# Editing a minibinder against ArsR

The target is the regulatory protein ArsR from Lunatibacter salilacus.

Target sequence: MRLTRFNLSIGTQLMKALGDEARLRVLNLLINRGPMTISDLEHILDFTQTKTSRHVTYLKNSGMLTFQKLDQWVIYMIKDEVYEVINRFIDFVEKDATLKNDLEVYETLHTNRELAKNKISAHRWQQLRNI

Starting binder sequence: DLEEVLERFEDVYERYKERGGLDDDDLDDIFDVLEEAEEIKERSKSPEEAEALQERIDLFLEVFGEVDPDDEEFLEEVDKAFERAWKVRERLAQ

All structures and outcomes here are model predictions, and none has been checked by experiment.

## Helix 2 and the target's R54

The first mutant, F31L/D32Y/P69L, ranked far below the starting design and could not be placed reliably on the target. Binder F31 had rested against target S53, R54 and T57, D32 had formed a salt bridge with that arginine, and P69 had touched target N61. Losing an aromatic ring and a charge together plausibly hurt.

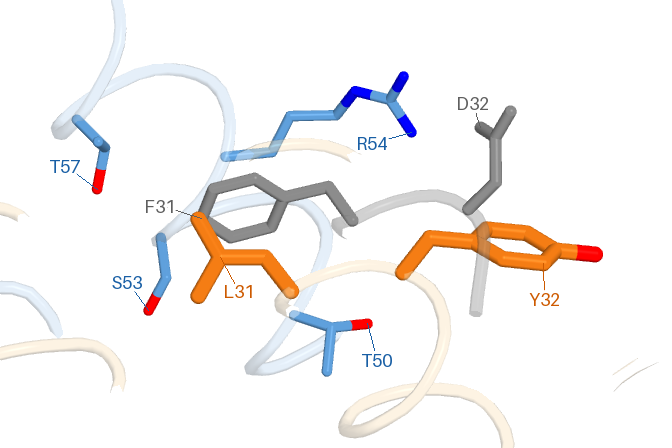
F31L/D32Y overlaid on the earlier pose, with old side chains gray, new ones orange, and target T50, S53, R54 and T57 blue. Throughout, dashed lines are the polar contacts of just the one model drawn; a bond that most other predictions lack is treated as absent in the text.

F31L/E35N/E38N was also a large predicted loss, with no dependable pose. Binder E35 had paired with target R54, while E38 had hydrogen-bonded to target T48 and T50 and the backbone of Q49 and T50. Asparagine, shorter and neutral, would probably struggle in either role.

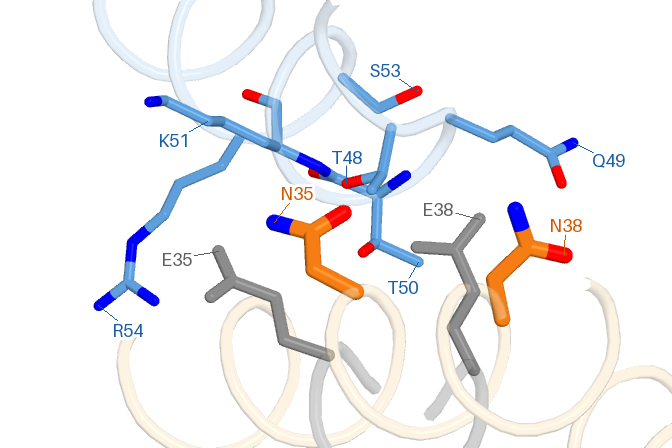
E35N/E38N on the earlier pose, near target T48, Q49, T50 and R54.

D28E/E35Q/D58I/L61R ranked far lower, its placement uncertain. Binder D28 and E35 had both paired with target R54, and only position 28 stayed acidic. Isoleucine could not reproduce D58's hydrogen bond to target Q49, and arginine put a charge where L61 had lain against target Q49 and S53.

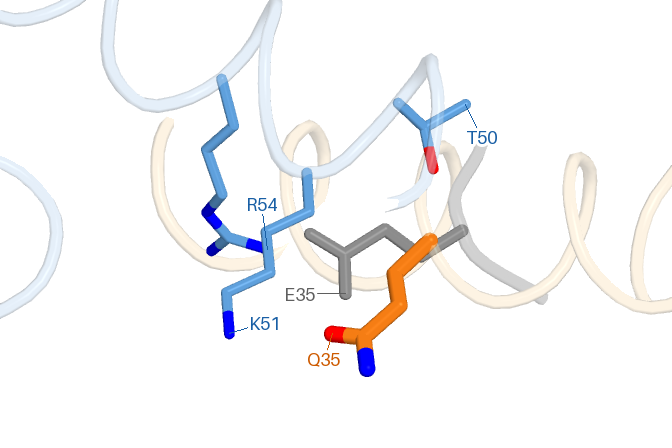
E35Q on the earlier pose, beside target T50, K51 and R54.

## Helices 2 and 3 and the following loop

F31M/I57E/V67L/D68E brought a large predicted loss and no convincing complex. Binder I57 and D68 had only grazed the target, and V67 had bonded to target K60 through its backbone. Removing F31's ring or charging the hydrophobic position 57 are plausible causes.

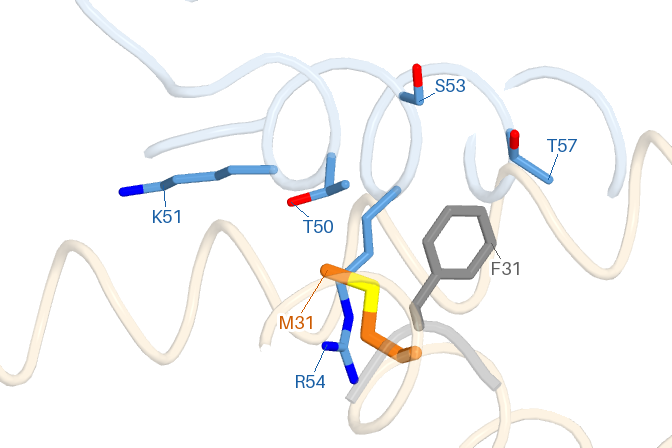
F31M superimposed on the earlier pose, with target S53, R54 and T57.

E35D/R43A/I57L/P69I ranked much lower, again without a reliable pose. Binder position 35 kept its charge, R43 had made no lasting contact, and I57L was conservative. Replacing the proline beside target N61 may have loosened the loop, but the contacts single out no cause.

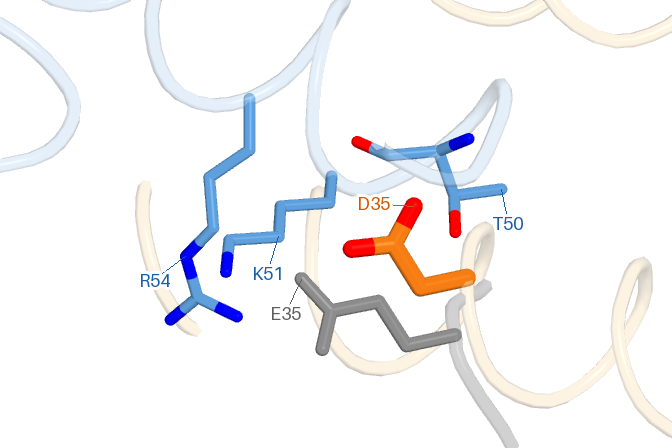
E35D on the earlier pose, near target T50, K51 and R54.

With E35L/F64Q/P69L came another large predicted loss and an unresolved pose. Leucine could not sustain binder E35's salt bridge to target R54, and glutamine replaced the F64 ring that had leaned on target T57. Either could have mattered, as could the lost proline.

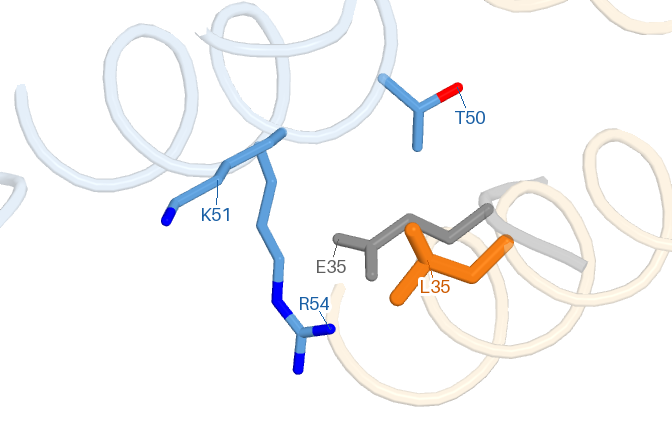
E35L with target T50, K51 and R54.

F31Q/G65E/D68L ranked far lower and found no clear placement. Binder G65 had made a backbone hydrogen bond to target Y76, a close approach that glutamate might crowd. F31's nonpolar surface disappeared at the same time, so the effects could not be separated.

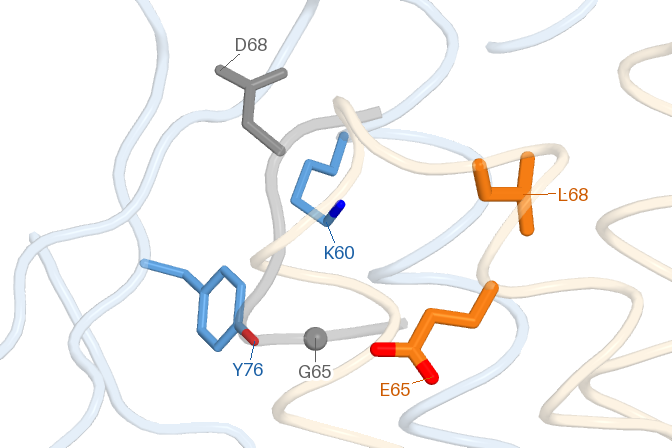
G65E/D68L laid onto the earlier pose, with target K60 and Y76.

E10K/D24E/V67Y/P69A ranked lower. Binder K10 stayed out of contact, E24 gained packing and a hydrogen bond with target Y58, and Y67 kept the backbone bond to target K60. However, A69 left target N61, F64 lost its backbone bond to target K60, and E66 stopped packing against target K69 and V74. Loosening around the loop may have outweighed the new contacts.

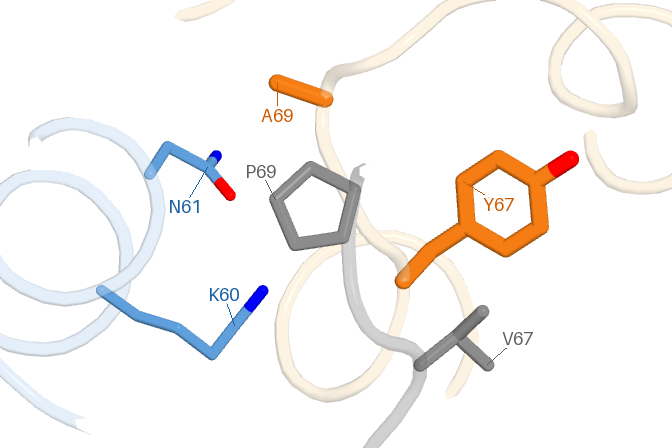
V67Y/P69A beside target K60 and N61.

D28N/E35T/E66Y/D70Y gave a large predicted loss. Binder N28 and T35 merely brushed target R54, where the acids had formed salt bridges. Y66 lay against target F67, K69 and V74 but gave up the bridge to K69, and binder Y70 made no stable contact. F31 gained a backbone bond to target R54, apparently too little to offset the lost charge pairing.

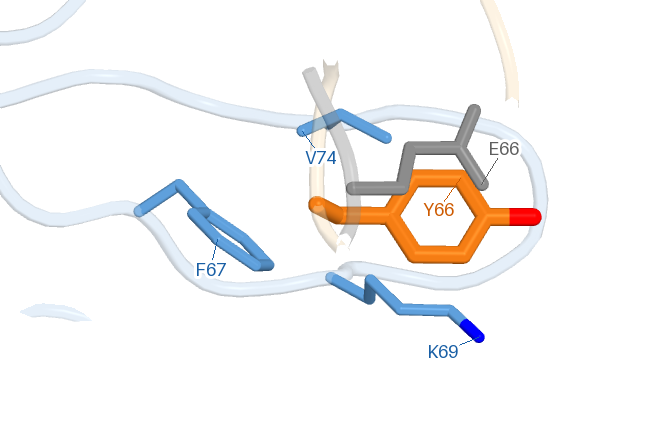
E66Y with target F67, K69 and V74.

L27V/E35R/F64M/E66D ranked far lower, leaving no trustworthy pose. Binder R35 would face target R54 with a like charge, a likely source of repulsion. The other edits removed the ring beside target T57 and shortened side chains near target N61 and K69. The starting sequence was still the working design.

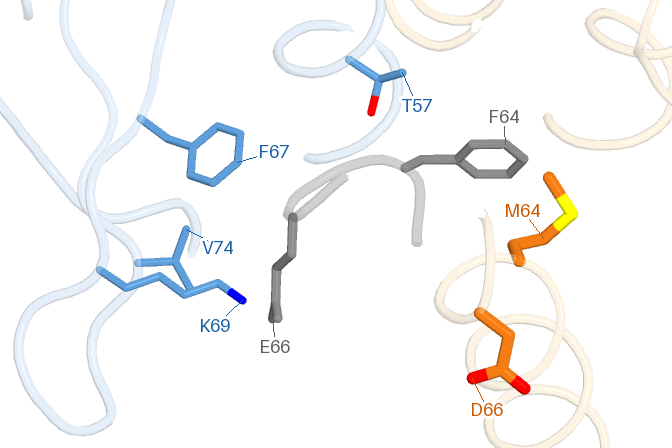
F64M/E66D on the earlier pose, with target T57, F67, K69 and V74.

## Helix 3 and the target's strands

I57L/G65A/V67Y ranked higher and became the working design. Binder A65 and Y67 preserved the backbone bonds to target Y76 and K60, L57 only skimmed target T50, and L61 shifted from target S53 to T50. These small changes hardly explained the gain. Alanine may have steadied helix 3 better than glycine, but no edit was isolated.

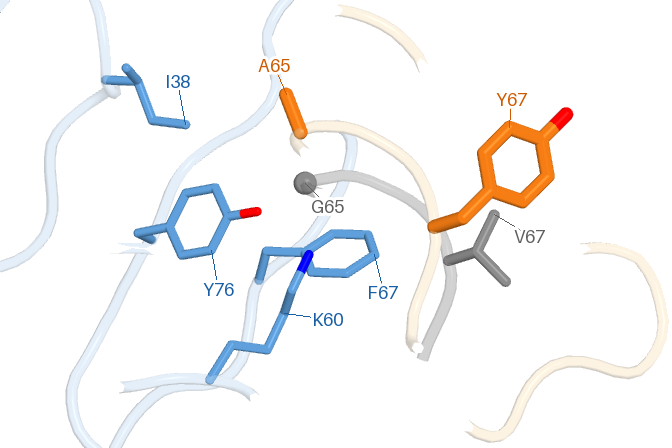
G65A/V67Y with target I38, K60, F67 and Y76.

D58Q/A65S/E66D was a predicted loss against this new working design. Binder Q58 and D66 turned glancing contacts into hydrogen bonds with target Q49 and K69, the latter a backbone bond. S65 kept the bond to target Y76, and F64 gained packing against target T57. The contacts did not explain the loss, though serine and aspartate are poorer helix formers than the residues they replaced.

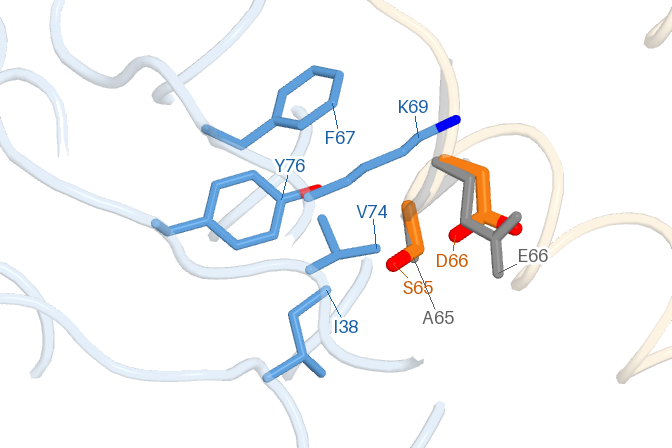
A65S/E66D near target F67, K69, V74 and Y76.

## Along the target from T48 to T57

E38N/E66D/P69Q ranked far lower and lacked a reliable pose. Binder E38 had capped the start of a target helix, bonding to the backbone of Q49 and T50, a site well suited to a carboxylate. Losing that cap may have hurt, although P69, which had touched target N61, was also replaced.

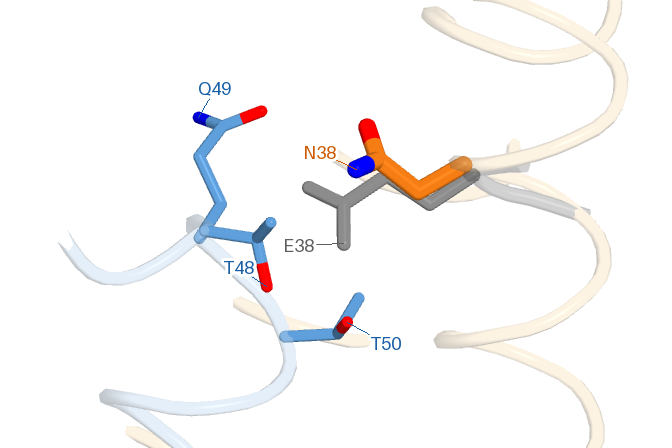
E38N on the earlier pose, with target T48, Q49 and T50.

L27Y/E38Q/D58Y produced a large predicted loss, its docking uncertain. Glutamine kept binder E38's length, hinting that the charge mattered. Alternatively, the bulky tyrosines may have crowded positions that had only grazed target N61 and Q49.

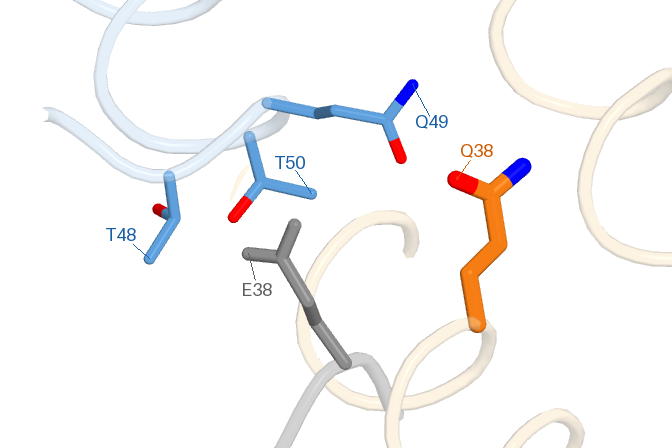
E38Q overlaid on the earlier pose, beside target T48, Q49 and T50.

D28Y/F31R/A65V ranked far below the working design, with no credible placement. It removed a binder acid paired with target R54 and put a positive charge where F31 had rested on that arginine, probably a poor match. Branched valine may also have strained helix 3.

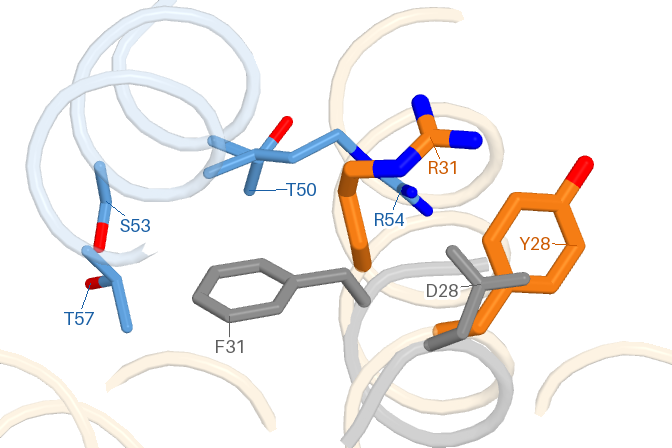
D28Y/F31R on the earlier pose, near target S53, R54 and T57.

E35D/A85G/W86A/A93L was a predicted gain, and all its edits entered the working design. Binder D35 kept the salt bridge to target R54 and picked up packing on target T50, which binder E38 and L61 gave up. The other edits, in helix 4, had no lasting target contact before or after, but could have acted through the fold. E35D had also appeared in a much lower-ranking mutant, so it could not take sole credit.

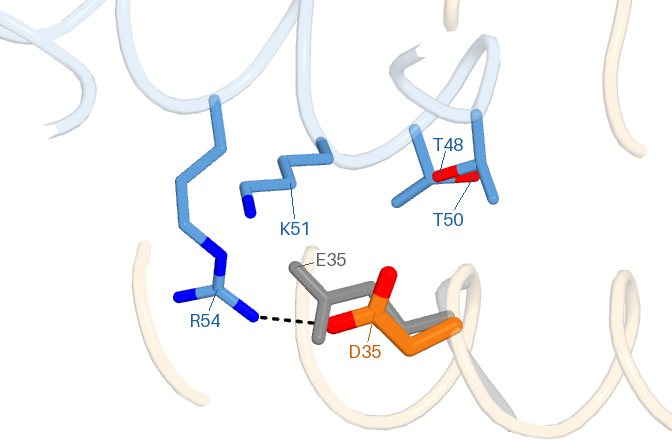
E35D with target T48, T50, K51 and R54.

D1G/D35E/A37L/R91K ranked lower and was not kept. Binder E35 met target T50 and R54 just as D35 had, and the other edited positions stayed off the target. Binder L34 lost its packing on target T50, while E38 gained packing there and F64 on target T57. The result was compatible with a preference for aspartate at 35, but did not establish one.

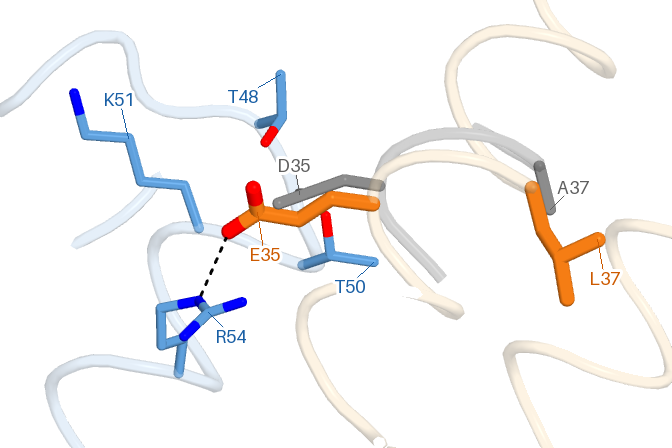
D35E/A37L with target T48, T50, K51 and R54.

## The whole interface

The best design carried E35D/I57L/G65A/V67Y/A85G/W86A/A93L and ranked far higher than the start, with a confidently predicted interface.

Final binder sequence: DLEEVLERFEDVYERYKERGGLDDDDLDDIFDVLDEAEEIKERSKSPEEAEALQERLDLFLEVFAEYDPDDEEFLEEVDKAFERGAKVRERLLQ

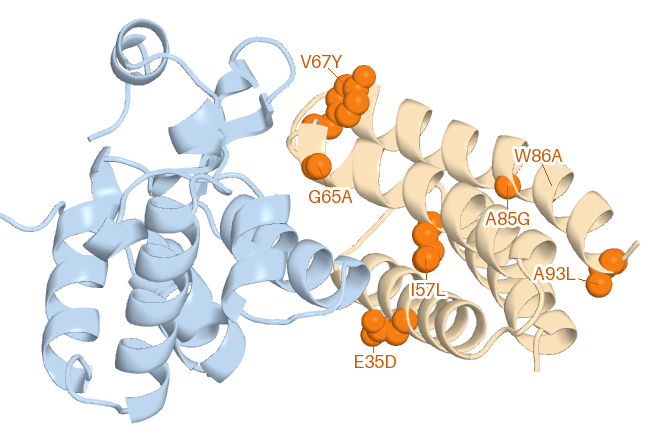
The final complex, with the target pale blue, the binder pale orange and side chains that differ from the start as orange spheres.

The predictions favor a binder that surrounds target R54 with acids at 28, 32 and 35, beside a phenylalanine at 31 covering target S53, R54 and T57. They favor glutamate at 38 to cap the target helix at Q49 and T50, supported by binder L34 and L61 for packing and Q54 for hydrogen bonding.

Farther along, binder positions 64, 65 and 67 meet target K60 and Y76 through backbone bonds. The favored arrangement has aromatic residues at 64 and 67, a small alanine at 65, glutamate at 66 against target K69 and V74, and proline at 69 against target K60 and N61.

The predictions argue against neutralizing the acids, placing positive charge near target R54, or replacing binder F31, E38, F64, E66 or P69. Because every mutant combined several edits, these preferences remain inferences at each position.